Client: The target is a FecR protein domain-containing protein from Xylophilus. Its sequence: MTDFAMPPFHKRALKRPAAFAALLALGLALHAGGSQAAEETLRAGTAKLVKGQVQVANDAGERALQPGDGVSAADRVLTGPDGSASLVLRDGTMIVVGPNSRMDLREFTFDSTTYKGNLVVRVVRGTMRMVSGLIRKTRPEAVSIETPTALIGIRGTDFIVEVEPTEEAAK

The starting nanobody: EVQLVESGGGLVQPGRSLTLSCAASGSISDDDIFGWYRQAPGKQRELVAAIADGGTNYADSVKGRFTISRDNAKNSIYLQMNSLRPEDTALYYCARIDPFNVGKVYWGQGTQVTVSS

What is the site like?

Consultant: It is mostly strands, with adjoining loops and a little helix, and it mixes hydrophobic side chains with charged ones. All structures and outcomes here are computed predictions, not measurements.

Client: The first trial is G103→L, in the binder's CDR3, where glycine grazes target R129 and I160. What happens?

Consultant: The variant is a poorer predicted binder than the parent sequence, meaning the best design so far. It has no reliable pose, so contacts cannot explain why.

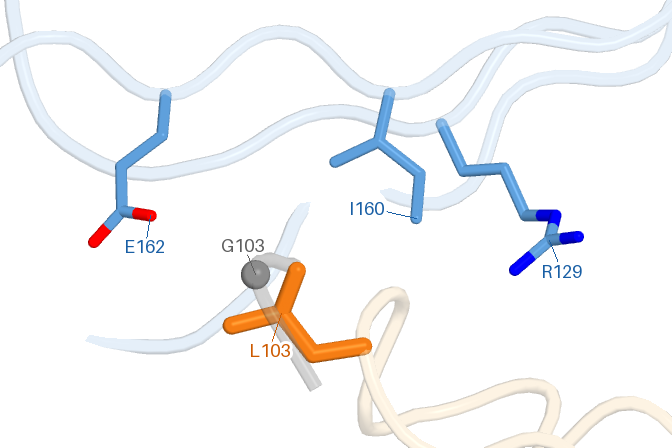
G103→L near target R129, I160 and E162, with the old side chain gray, the new one orange and target residues blue. In every panel, a dashed line is a polar contact in that particular model; the text follows the consensus of the predictions, so the two can differ.

Client: And G54→E in CDR2? That glycine lightly touches target V88 and G92.

Consultant: By the model, it is less likely to bind. Its placement is uncertain, but the loop may need glycine's flexibility.

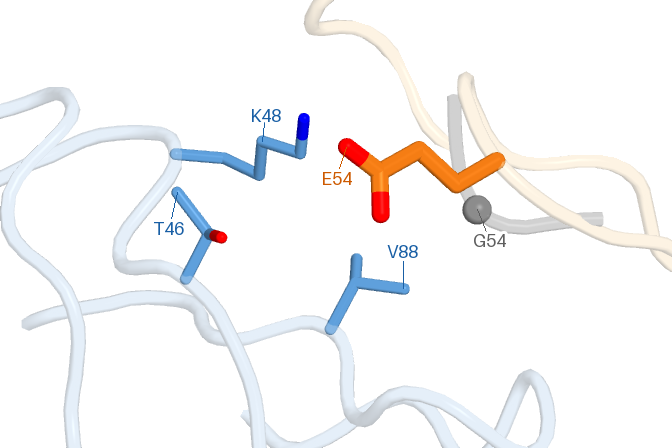
G54→E laid onto the earlier pose, with target T46, K48 and V88.

Client: I97 in CDR3 brushes target V96, R129 and V131. How does I97→M fare?

Consultant: It gives a poorer predicted binder, with no dependable pose. Perhaps branched isoleucine supports the loop better than flexible methionine.

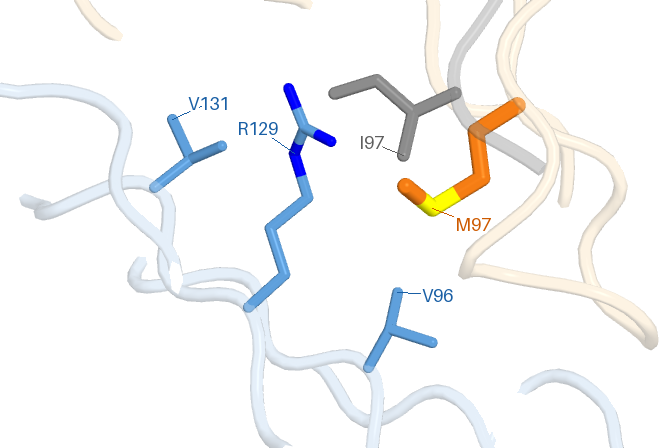
I97→M laid onto the earlier pose, with target V96, R129 and V131.

Client: What about N57→I in CDR2?

Consultant: Asparagine hydrogen-bonds to the backbone of target G92 and S132 and rests against V131. The swap makes binding less likely, by the model. No clear pose emerges, but isoleucine's side chain cannot form those bonds, a plausible cost.

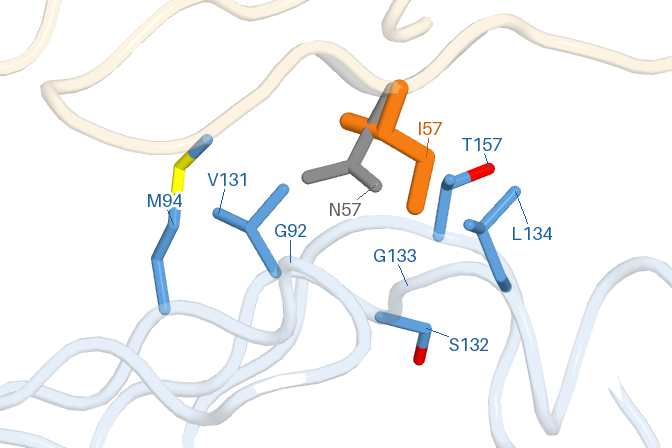
N57→I laid onto the earlier pose, near target G92, V131 and S132.

Client: P99 in CDR3 lies against target L49. What does P99→E do?

Consultant: The result is a poorer predicted binder that cannot be placed with confidence. A charge may be unwelcome beside that leucine.

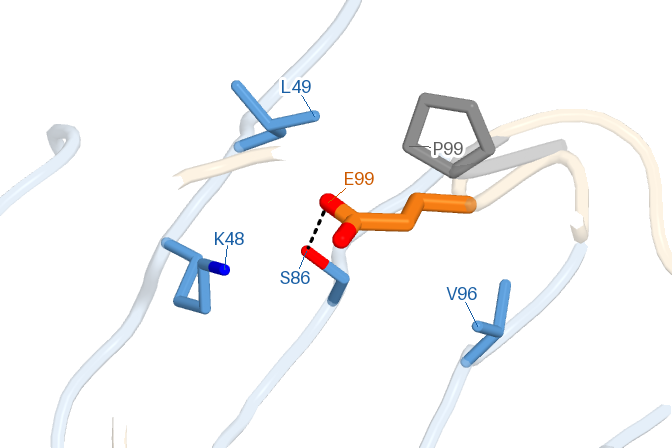
P99→E with target K48, L49, S86 and V96.

Client: And P99→W, at the same contact with target L49?

Consultant: That is also less likely to bind, by the model, and its pose is unresolved. Hydrophobic character alone apparently cannot replace proline.

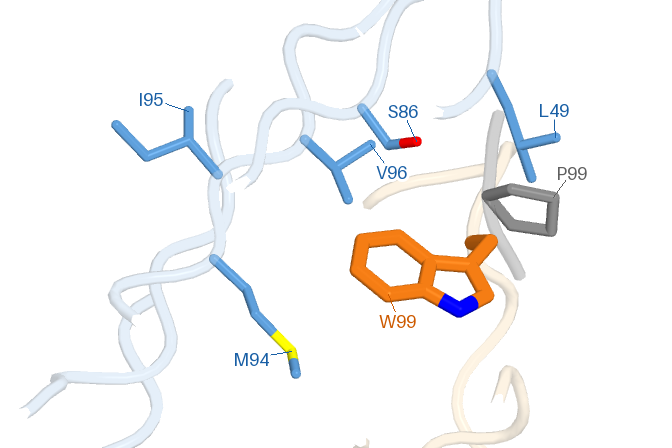
P99→W with target L49, S86, M94 and V96.

Client: N57→L replaces the CDR2 asparagine that bonds to the backbone of target G92 and S132. What follows?

Consultant: A poorer predicted binder, without a trustworthy pose. Two differently shaped hydrophobic residues fall short here, suggesting that the polar amide matters.

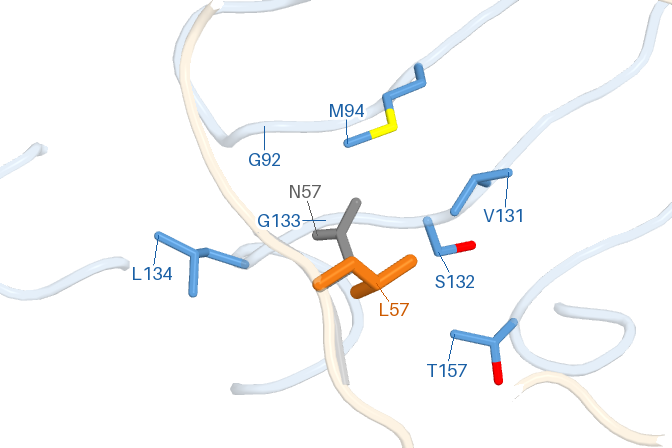
N57→L laid onto the earlier pose, near target G92, V131 and S132.

Client: How about G103→I, where CDR3 skims target R129 and I160?

Consultant: The model rates it less likely to bind. As with leucine, there is no firm pose to supply a reason.

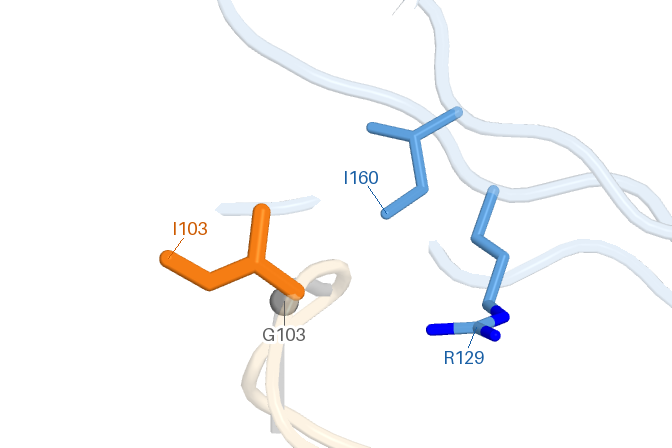
G103→I beside target R129 and I160.

Client: P99→R puts a positive charge where proline meets target L49. How does it compare?

Consultant: It is a poorer predicted binder, and its contacts are uncertain. With acidic, aromatic and basic replacements all behind, proline's compact ring may be shaping CDR3.

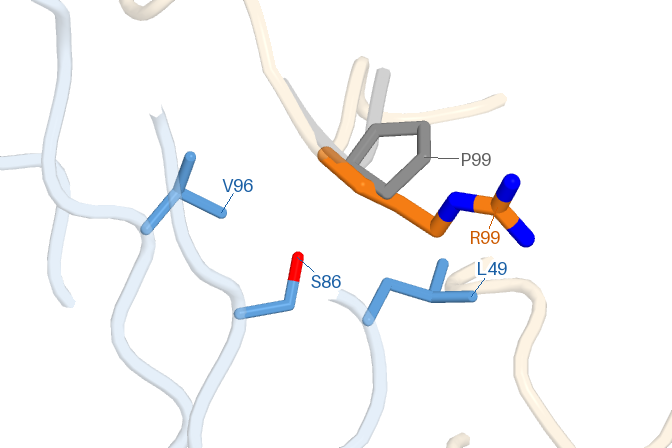
P99→R with target L49, S86 and V96.

Client: A52 in CDR2 sits against target M94. What comes of A52→L?

Consultant: This is a far better predicted binder, and it becomes the parent sequence. Leucine keeps target M94 and also reaches K48 and V88, while binder D31 gains a salt bridge to target K48. The larger side chain probably fills hydrophobic space that alanine leaves open, and may help position the lysine.

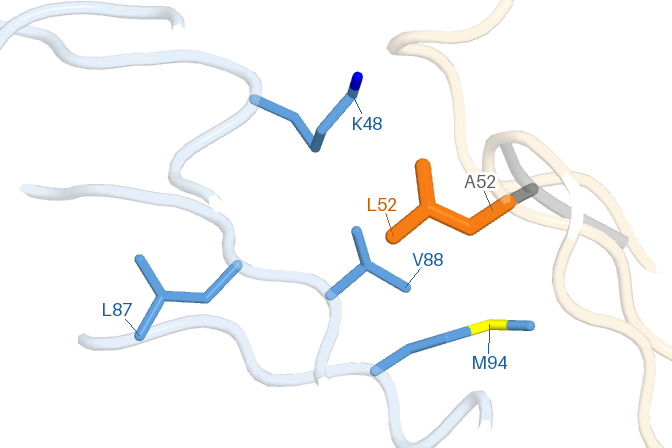
A52→L among target K48, L87, V88 and M94.

Client: On that parent sequence, what about I97→F? The isoleucine only just reaches target V96, R129 and V131.

Consultant: Binding becomes far less likely, by the model. Phenylalanine does press against target R129 and V131, so the contacts alone do not explain it. Taken with methionine, the result suggests that isoleucine's shape suits this part of CDR3.

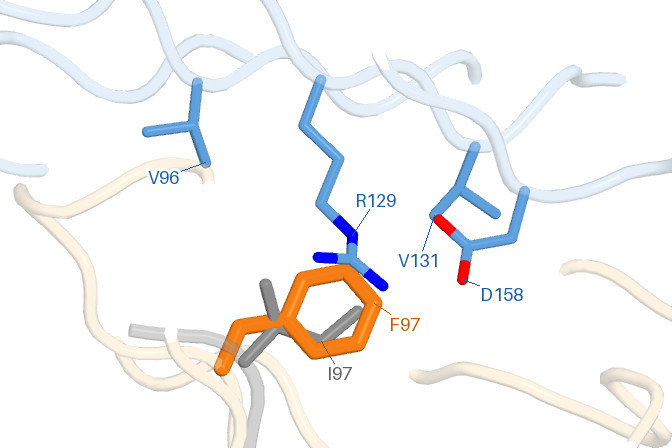
I97→F with target V96, R129, V131 and D158.

Client: G55 in CDR2 makes glancing contact with target G92 and M94. And G55→A?

Consultant: By the model, it is far more likely to bind, so the parent sequence now carries A52→L/G55→A. Alanine settles against target G92, although binder V102 loses contact with target I160. The added methyl may close a small gap or steady the loop.

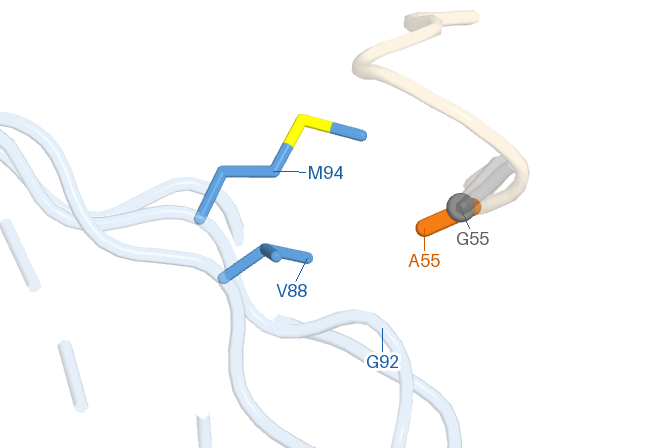
G55→A, with the old binder laid onto the new pose, near target V88, G92 and M94.

Client: What happens with D31→M in CDR1?

Consultant: Aspartate forms the salt bridge with target K48 and leans on L49. Swapping it yields a far poorer predicted binder. Methionine touches both residues but cannot pair with the charge, which is probably the main cost. Elsewhere, binder Y37 gains packing against target D158, but binder L47 loses target T157, binder A55 loses target G92, and binder K63 sits near the like charge of target K137.

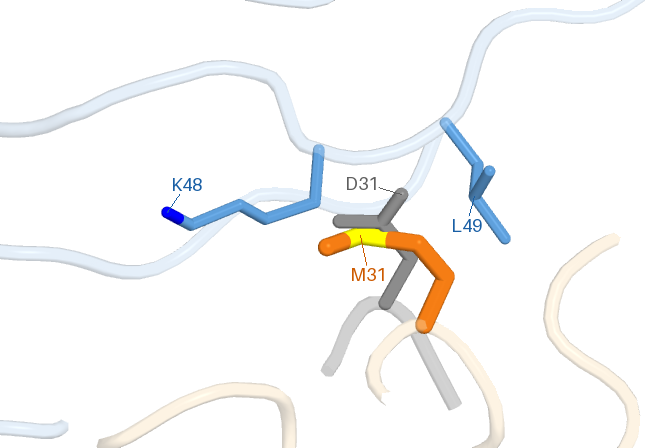
D31→M beside target K48 and L49.

Client: And G103→F, at the CDR3 glycine that faintly contacts target R129 and I160?

Consultant: It is about as likely to bind, by the model, and the parent sequence keeps glycine. The ring lies against target T127, I160 and E162 with no evident benefit. The leucine and isoleucine trials use a different parent sequence, so the contrast need not reflect a preference for aromatics.

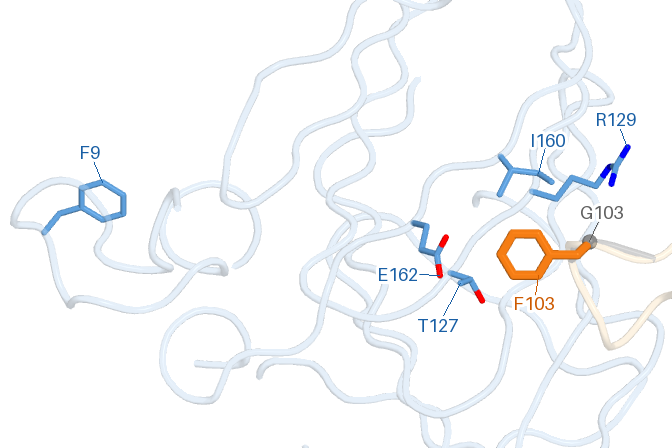
G103→F with target F9, T127, R129, I160 and E162.

Client: How does P99→E fare on the current parent sequence, where proline still meets target L49?

Consultant: It is a far poorer predicted binder. Glutamate contacts target L49 and S86, but gains no salt bridge and presumably gives up proline's restraint on the loop.

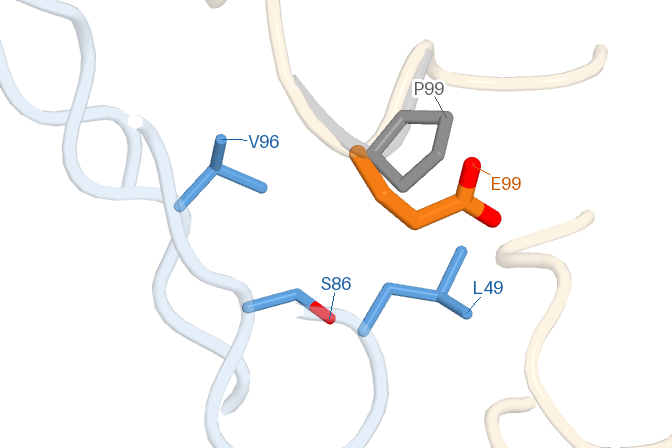
P99→E near target L49, S86 and V96.

Client: And P99→W on this parent sequence, replacing the same proline beside target L49?

Consultant: The model finds it far less likely to bind and offers no reliable pose. That again fits a need for proline's size and rigidity.

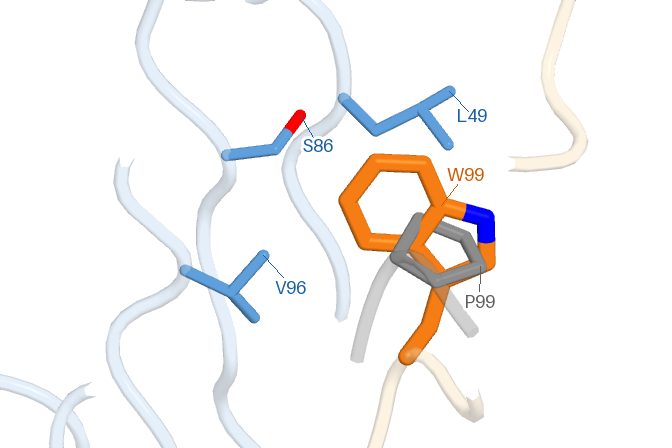
P99→W near target L49, S86 and V96.

Client: Which design is best overall?

Consultant: The one carrying A52→L/G55→A, a far better predicted binder than the start, with a confidently modelled interface. Its sequence: EVQLVESGGGLVQPGRSLTLSCAASGSISDDDIFGWYRQAPGKQRELVAAILDGATNYADSVKGRFTISRDNAKNSIYLQMNSLRPEDTALYYCARIDPFNVGKVYWGQGTQVTVSS

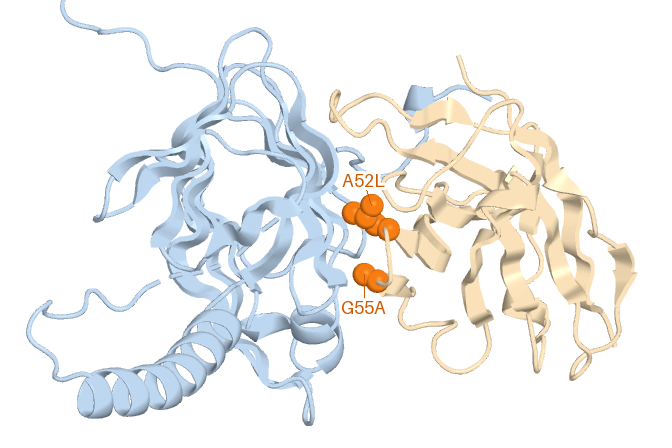
The whole final complex, target pale blue and binder pale orange, with the A52→L/G55→A side chains as orange spheres.

Client: So what does this target want from a binder?

Consultant: The predictions favor a close hydrophobic fit from CDR2: leucine at 52 against target K48, V88 and M94, and alanine at 55 against target G92. They also favor keeping polar partners, namely binder D31 for target K48 and binder N57 for the target backbone. In CDR3, they prefer isoleucine at 97 beside target R129 and proline at 99 against target L49.

Other modelled contacts carry the interface but go untested. Binder F100 covers target L49, V50, K51 and S84, while binder V102 nestles against target V96 and T127 through R129. Binder D53 and D60 form salt bridges with target K48 and R136 respectively, and binder Y37 hydrogen-bonds to target D158.

The predictions argue against hydrophobic replacements at binder positions 31 and 57, glutamate at 54, and substitutes for I97 or P99, and they show no gain from bulk at 103. Extra contact alone does not make a better predicted binder.